# Reshaping an Antibody Interface on a UTRA Domain

## The starting design and how it sits

The target is a UTRA domain-containing protein from Caldibacillus, and the sequence shown may be only one domain of it. UTRA domains are best known as the ligand-sensing part of certain bacterial transcription regulators. Every binding effect described here is a computer prediction; none has been measured in a laboratory.

Target: LYLGIHYGFSLVVVQEYLEQDLGLKISFAKKEFFVDETTAEDRMFLDLQDDKHIVVVKNYVYLDNANLFQYTESRHRLDKFRFVDFARRGH

Starting design, an antibody Fv with a heavy and a light chain: VH: QVHLEESGGGLVKPGGSLRLSCVASGFTSRFGAMSWIRQAPGKGLEWLSYIIGRIDYISNADSMKGRFTISRDNARSSLYLQVHSLRVEDTAVYYCARQDSIHPPLTLELDHWGQGTLVTVSS VL: QSALTQPPSASGTPGQRVTISCSGSSSNIGAYGAHWYQQLPGTAPKLLIYSNSNRPSGVPDRFSGSRSGTSASLAISGLRSEDEADYYCAALDLRTNQMVFGTGTKVTVL

Predicted starting complex, target first:
């Protein structure tokens, strides 16, 4: 189980050895976005100036057996956050 | 200095229930995991359950089989283990333990332990 | 699930080196490595080694650990009478997200 917190960027860690060496397969992911109040740690790692809020992105990656394999959390300044999604129609 | 103190143990008859408590004091980490471990008299350590409070993730040993329930109260810095349908083989010292260091991946090194609380199940 | 396998006992005289093996699987020790706990008589366990070879603050450097494949080893060099205790390895399992302890090793100082 991998846990990580990142500031100012998003990182998804995929472990290829999981599938090839152990025979475990990543099944699906859940990604949550929300605005939250800043913490003291946020102010240490982000130049927040007067901002009282930040954007939080939580990413959960699950195995085929439904067990959580990875949780990552990225925290962003309001003015530095951008989400872009490129979806294909039907294949 | 993290301190853990268990309570709620005692003598109980088979089929009974207890609620074990663990109160944590001192500094705690962002991903701190708390665990329950038991040790029957003269036996080895048996892990029962852990909770990762930041993400409300719970893992249970197969031996708990719906008889034991882990929960927490962040406001009181407390961890609970509700034990039901107790059997003589549940007689053990029940330890609360916590992992406060953070290293990816999470590996659950338990760097803080309480003194344990004794549960005796006897007719 | 299945406990990690340790020898039930080990012994040495003061000053000797004692090693304790811990046998696991690719999904536990192979994936995450192993931790070691010391349990002195009548006390709670104490973290001795984490992630194969790291010593927490306050643990003497005569305690060392290693991993090879799916097995871990704890070594106690310069054995002292205060090292007489039970020693447990432990690991998280990547397949199940469950923790597992070893069967325990009683170290006796002769």

Residues are numbered sequentially along each chain, not by an antibody scheme.

The heavy chain covers the target's first strand. In CDR-H1, F31 rests against target L3, G4, I5 and Y71, while R30 forms a salt bridge with target E41. In CDR-H2, I52 touches L3, I55 touches Y71, Y57 touches L68, and R54 pairs with E73 despite the like charge of R75 nearby. In CDR-H3, P104 and P105 lie on Y2, and L106 pairs backbone to backbone with L1.

The light chain holds the neighboring loops and helix. The Y32 side chain hydrogen-bonds to the backbone of L1, L94 fills a greasy patch of L22, L24 and F69, and R95 combines side-chain contacts with backbone hydrogen bonds to N65 and N67. This design is the first running best.

## Heavy Y57D with light Y32R

The predicted affinity conferred by Y57D and Y32R together trails that of the running best by a wide margin. In the running best, heavy Y57 lies against target L68 and light Y32 hydrogen-bonds to the backbone of L1. The candidate's model settles on no reliable pose, so its new contacts cannot be read. A plausible reason is that both mutations replace an aromatic ring with a charge, and a charge is a poor partner for a greasy residue such as L68. The running best stays as it is.

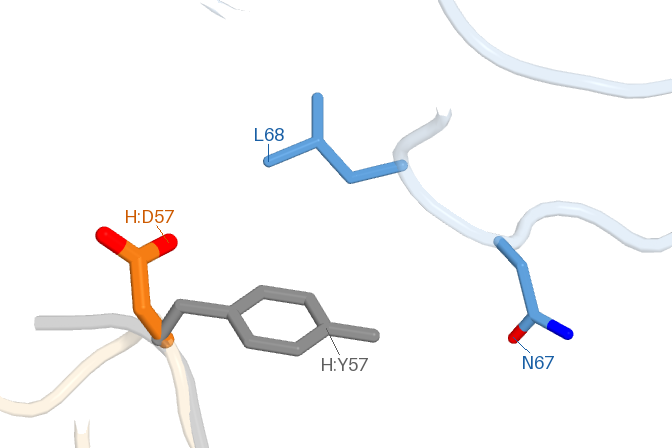
Heavy Y57D laid onto the earlier design's pose, with the old side chain in gray, the new one in orange, and target residues N67 and L68 in blue. Here and below, any dashes link polar atoms that lie close in one sampled model; the discussion ignores those that don't recur across predictions.

## Heavy R54S with light R95K

According to the structural model, R54S with R95K decreases binding to the target. Heavy R54 touches I5 and forms a salt bridge with E73; S54 makes no lasting contact. Light K95 still covers L24 and keeps its backbone hydrogen bonds to N65 and N67, but loses the side-chain hydrogen bond to the backbone of L22. Heavy R30 shifts its salt bridge from E41 to E73, which evidently does not compensate. Serine is short and uncharged, so it probably cannot replace arginine opposite an acidic residue. Neither mutation is kept.

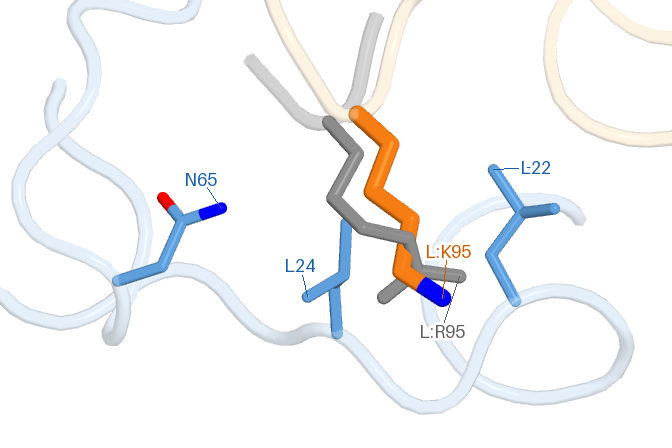
Light R95K, shown with target residues L22, L24 and N65.

## Heavy I52L with light R95N

Scoring I52L with R95N suggests much poorer binding to the target. Heavy I52 sits on target L3, and light R95 reaches L22 and L24 with its side chain while its backbone holds N65 and N67. No dependable pose emerges for the candidate, so the contacts cannot say which mutation does the harm. Leucine is as greasy as isoleucine, which makes a simple loss of polarity match an unlikely explanation at position 52. The running best is unchanged.

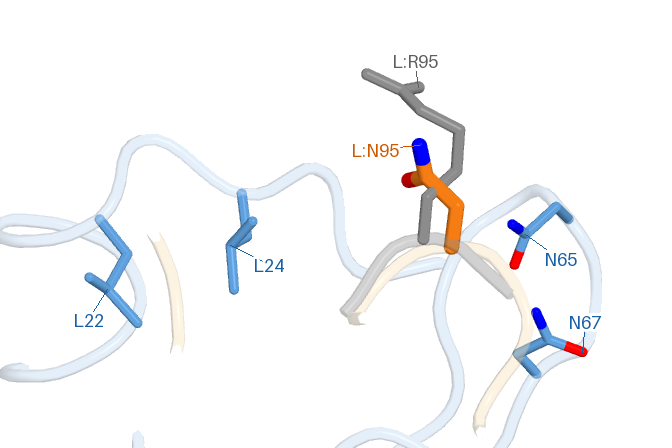
Light R95N, shown with target residues L22, L24, N65 and N67.

## Light L94K with light R95N

The predicted affinity conferred by L94K and R95N trails that of the running best. L94 touches L22, L24 and F69; K94 keeps only L24. N95 retains the backbone hydrogen bonds to N65 and N67 but gives up the side-chain contacts with L22 and L24. The likely reason is that a charged lysine suits this greasy patch less well than leucine, though the shorter side chain at 95 may share the blame. Both mutations are dropped.

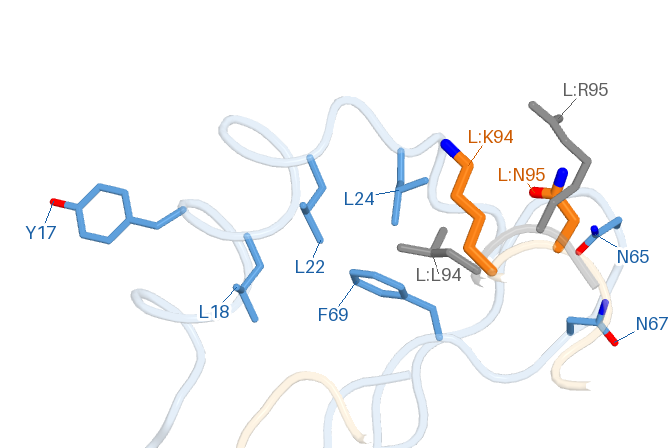
Light L94K and R95N, shown with target residues Y17, L18, L22, L24, N65, N67 and F69.

## Heavy R30Y and G53L with light L94V

According to the structural model, R30Y, G53L and L94V together increase binding to the target. The contacts do not readily explain it. Y30 gives up R30's salt bridge with E41 and makes no lasting contact of its own here, and L53, like G53, touches nothing steadily. V94 stays on L24 and F69 but leaves L22. Elsewhere, light Y32 gains contact with L18, and the backbone of light G30 gains a hydrogen bond to Y17. The three mutations arrive together, so none can be credited alone. All three carry forward in the new running best.

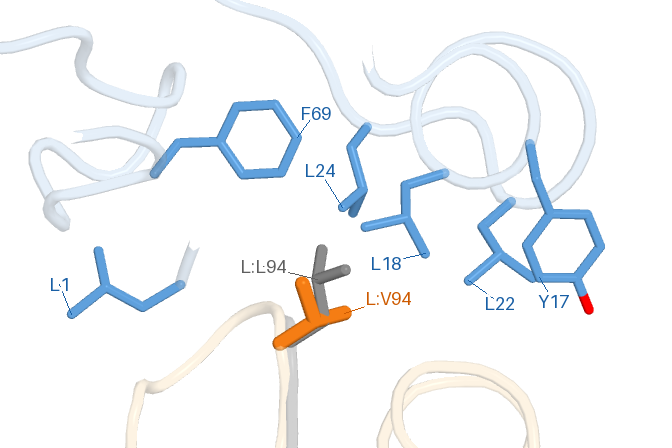
Light L94V, shown with target residues L1, Y17, L18, L22, L24 and F69.

## Light S26L with light N97Y

Scoring S26L with N97Y suggests much poorer binding to the target. S26, in CDR-L1, only grazes L22, whereas the N97 side chain in CDR-L3 hydrogen-bonds to the backbone of L68. The candidate has no trustworthy pose to compare. One possible reason is size: tyrosine is far bulkier than asparagine and may not fit where N97 does. The running best keeps S26 and N97.

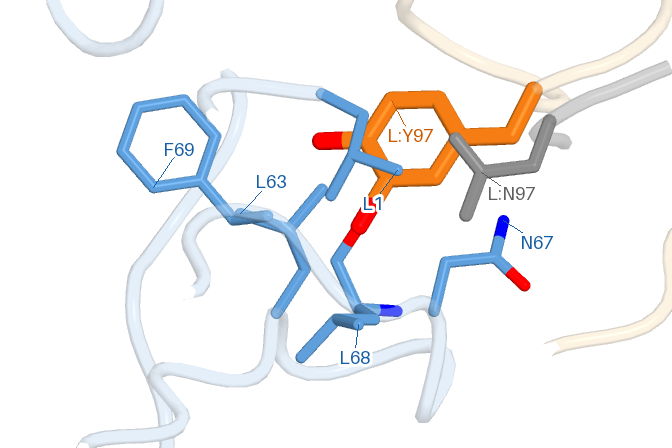
Light N97Y, shown with target residues L1, L63, N67, L68 and F69.

## Heavy L106F with light Y32K and R95S

The predicted affinity conferred by L106F, Y32K and R95S trails that of the running best. F106 touches both L1 and L3, but the backbone pairing with L1 disappears. K32 keeps a side-chain hydrogen bond to the backbone of L1 and loses L18. S95 keeps only its backbone hydrogen bonds, giving up L24 and a salt bridge with D64. The short, neutral serine probably costs something, but the trial does not isolate any of the three. None is adopted.

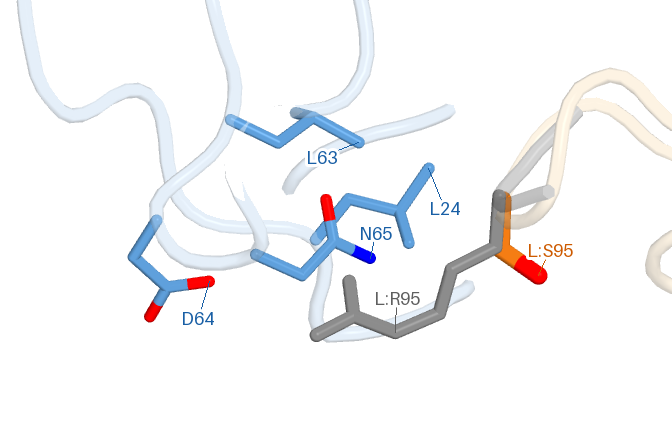
Light R95S, shown with target residues L24, L63, D64 and N65.

## Heavy P105Q with light M99L

According to the structural model, P105Q with M99L increases binding to the target. P105 only brushes L1 and Y2, while Q105 forms a hydrogen bond to Q15. Light residue 99 makes no lasting contact before or after. The new bond offers a reasonable explanation, since two polar side chains can satisfy each other, but M99L could still contribute indirectly. Both mutations join the running best.

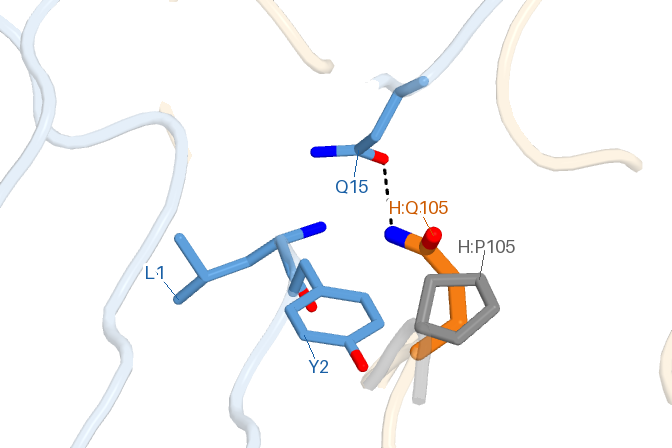
Heavy P105Q, shown with target residues L1, Y2 and Q15.

## Heavy R54N with light Y32N

Scoring R54N with Y32N suggests much poorer binding to the target. R54 now forms salt bridges with both E41 and E73 and touches I5; N54 manages only a hydrogen bond to E73. N32 loses everything Y32 provides, namely the hydrogen bond to the backbone of L1 and the contact with L18. Asparagine has neither arginine's charge nor tyrosine's ring, so losses at both sites probably add up. The running best stands.

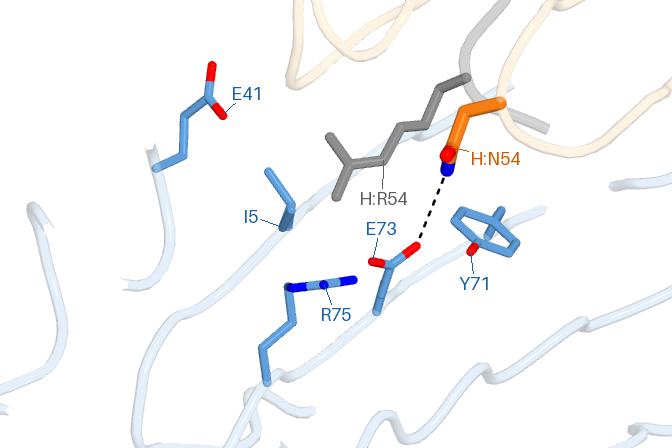
Heavy R54N, shown with target residues I5, E41, Y71, E73 and R75.

## Heavy R54I with light L92P

The predicted affinity conferred by R54I and L92P trails that of the running best by a wide margin. I54 trades the salt bridges with E41 and E73 for a contact with Y71. Light L92 merely grazes L1, and P92 has no steady contact. The probable reason is that a greasy side chain cannot answer the two acidic residues, although a proline effect on CDR-L3 cannot be excluded. Neither mutation is carried forward.

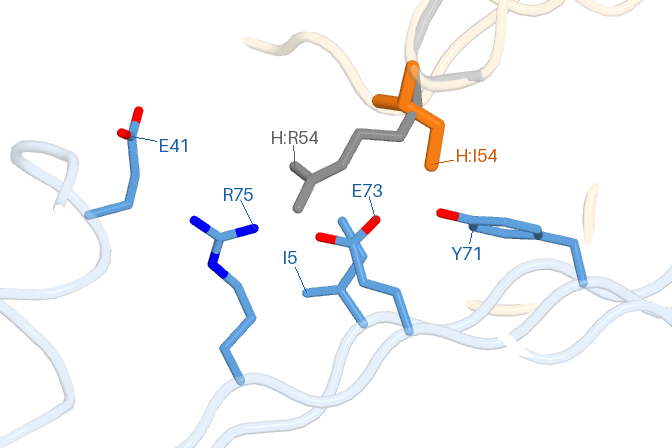
Heavy R54I, shown with target residues I5, E41, Y71, E73 and R75.

## Heavy L106F with light A31G

According to the structural model, L106F with A31G increases binding to the target. F106 keeps the backbone pairing with L1 and rests on both L1 and L3, where L106 reaches only L3. G31 grazes Y17, L18 and L22 just as A31 does. The larger aromatic ring probably covers more of the greasy strand end, though the pair is tested only together. Both mutations enter the running best.

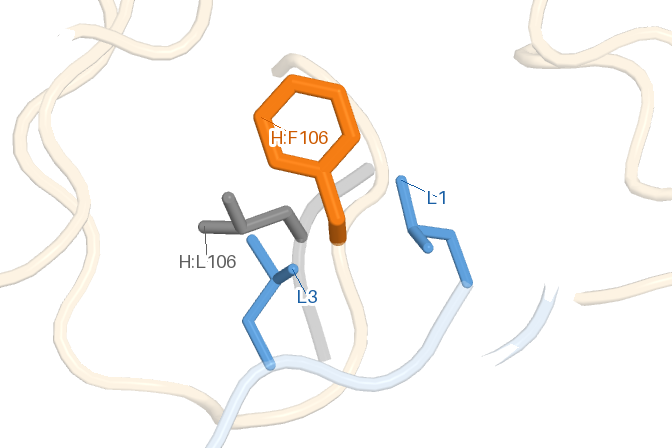
Heavy L106F, shown with target residues L1 and L3.

## Heavy I52L and I55L with light Y32F

Scoring I52L, I55L and Y32F suggests much poorer binding to the target. Yet L52 still touches L3, L55 still touches Y71, and F32 still touches L18. F32 does lose the hydrogen bond that Y32 makes to Q15, as phenylalanine has no hydroxyl, and heavy Y30 loses contact with I5. These changes seem too small to account for so large a drop, which the contacts leave unexplained. All three mutations are set aside.

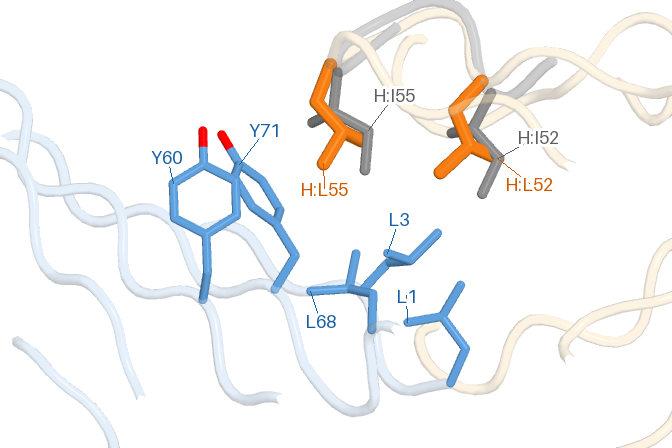
Heavy I55L and I52L, shown with target residues L1, L3, Y60, L68 and Y71.

## Heavy Y30R and I52F with light R95N

The predicted affinity conferred by Y30R, I52F and R95N trails that of the running best by a wide margin. Y30 now touches I5, Y7 and E41 and hydrogen-bonds to Y7; R30 only grazes T39. F52 stays on L3 and adds L1. N95 gains a side-chain hydrogen bond to N65 but loses L24 and the salt bridge with D64. The lost contacts at 30 and 95 are the likelier causes, though their shares cannot be separated. The running best keeps all three of its residues.

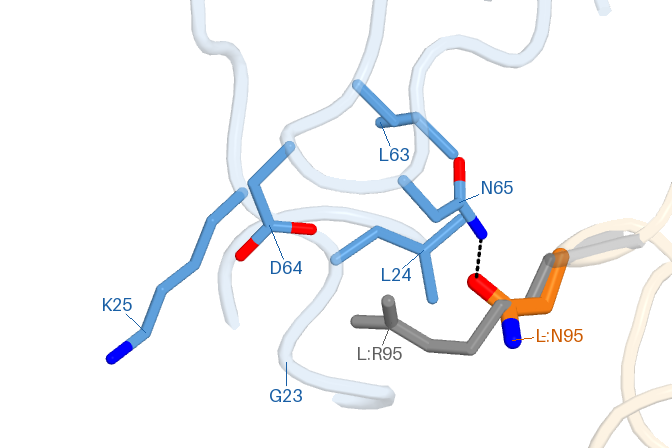
Light R95N, shown with target residues G23, L24, K25, L63, D64 and N65.

## Heavy P104L with light R95K

According to the structural model, P104L with R95K decreases binding to the target. L104 retains P104's contact with Y2 and its backbone pairing with L3. K95 keeps L24 and the backbone hydrogen bonds to N65 and N67, but its salt bridge with D64 is gone. That loss may be the reason, and it suggests that positive charge alone is not enough at 95. P104 and R95 remain.

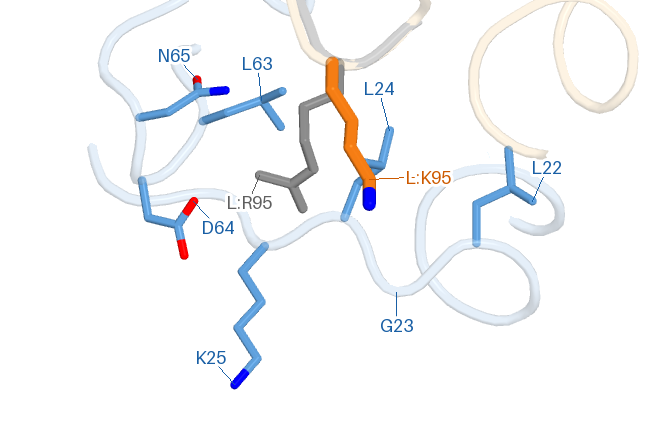
Light R95K, shown with target residues L22, G23, L24, K25, L63, D64 and N65.

## Heavy F31E with heavy I52V

Scoring F31E with I52V suggests poorer binding to the target. F31 lies across L3, G4, I5 and Y71; E31 abandons them all and brings its negative charge close to that of E41. V52 only grazes L3. Swapping an aromatic ring for a charge on a greasy surface, near a like charge, is the probable main cause, with the smaller valine perhaps adding to it. Neither mutation is kept.

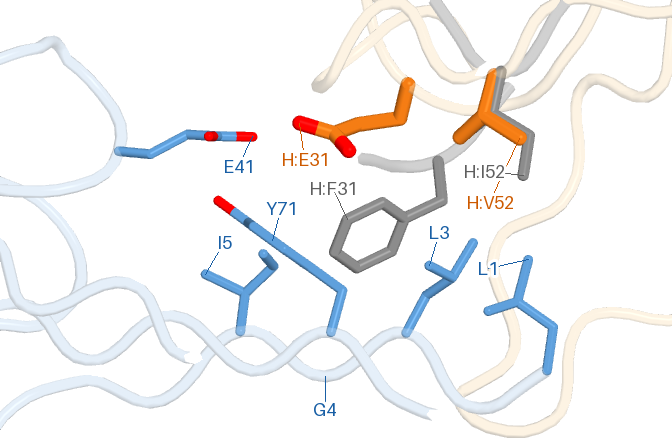
Heavy F31E and I52V, shown with target residues L1, L3, G4, I5, E41 and Y71.

## Heavy Y57M with heavy F106L

The predicted affinity conferred by Y57M and F106L trails that of the running best. M57 keeps L68 and adds L1. L106 keeps its backbone pairing with L1 and its contact with L3, but its side chain no longer covers L1. Heavy F31 also loses Y71, and I52 loses L3. The smaller, non-aromatic side chain at 106 is a plausible cause, but Y57M is not ruled out. The running best retains Y57 and F106.

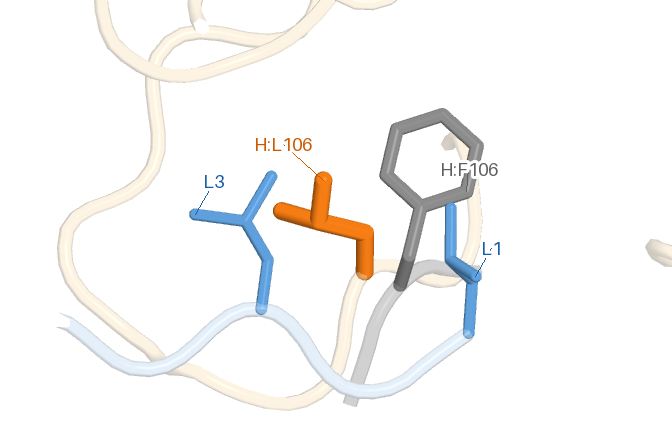
Heavy F106L, shown with target residues L1 and L3.

## Light Y32F with light R95H

According to the structural model, Y32F with R95H leaves binding to the target essentially unaffected. F32 keeps L18 and loses the hydrogen bond to Q15. H95 holds N65 and N67 through its backbone but gives up L24 and the salt bridge with D64. Why these losses cost nothing overall is not evident from the contacts. With no predicted gain, the running best stays as it is.

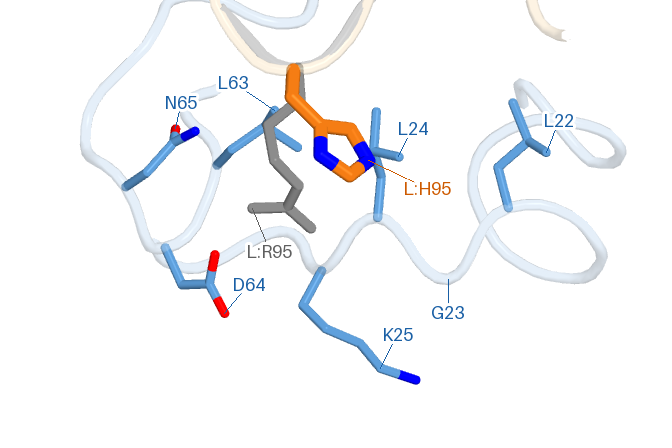
Light R95H, shown with target residues L22, G23, L24, K25, L63, D64 and N65.

## The final design

The overall best is the candidate that introduced L106F and A31G. Relative to the start it carries heavy R30Y, G53L, P105Q and L106F, and light A31G, L94V and M99L. It is predicted to bind far better than the starting design.

Final design: VH: QVHLEESGGGLVKPGGSLRLSCVASGFTSYFGAMSWIRQAPGKGLEWLSYIILRIDYISNADSMKGRFTISRDNARSSLYLQVHSLRVEDTAVYYCARQDSIHPQFTLELDHWGQGTLVTVSS VL: QSALTQPPSASGTPGQRVTISCSGSSSNIGGYGAHWYQQLPGTAPKLLIYSNSNRPSGVPDRFSGSRSGTSASLAISGLRSEDEADYYCAALDVRTNQLVFGTGTKVTVL

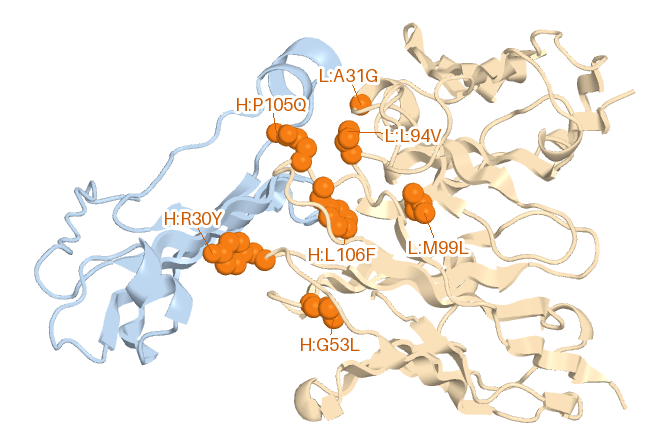
The whole final complex, with the target in pale blue, the binder in pale orange, and the side chains that differ from the start as orange spheres.

## What this target wants from a binder

The predictions favor a greasy, partly aromatic heavy-chain surface over the target's first strand. F31 covers L3, G4, I5 and Y71, and a glutamate there fares worse in its one combined test. At 106, phenylalanine reaches L1 and L3; it appears in one improved candidate and one poorer one, and reverting it alongside Y57M is unfavorable. I52 is best left alone: leucine, phenylalanine and valine all appear only in losing combinations. Y57, against L68, likewise has no successful replacement, with aspartate in a much poorer candidate than methionine.

Charge belongs at heavy R54, facing E73 and sometimes E41. Serine, asparagine and isoleucine all accompany losses. At heavy 30, tyrosine looks better than arginine in both directions of exchange, though always alongside other mutations. At 105, a polar glutamine that can meet Q15 is promising.

On the light chain, position 32 favors an aromatic ring near L18. Arginine, lysine and asparagine accompany losses, while phenylalanine appears once in a much poorer candidate and once in an equal one. Position 94 seems to want a modest greasy side chain, not lysine. R95 uses its side chain on L24 and D64 and its backbone on N65 and N67; lysine, asparagine and serine accompany losses, but histidine is tolerated beside Y32F. N97 is best kept small and polar.

What to avoid, then, is a charge on the greasy strand surface, or a short or greasy substitute where arginine meets acid. Because every candidate combines mutations, these remain predicted preferences, and single changes would be needed to confirm them.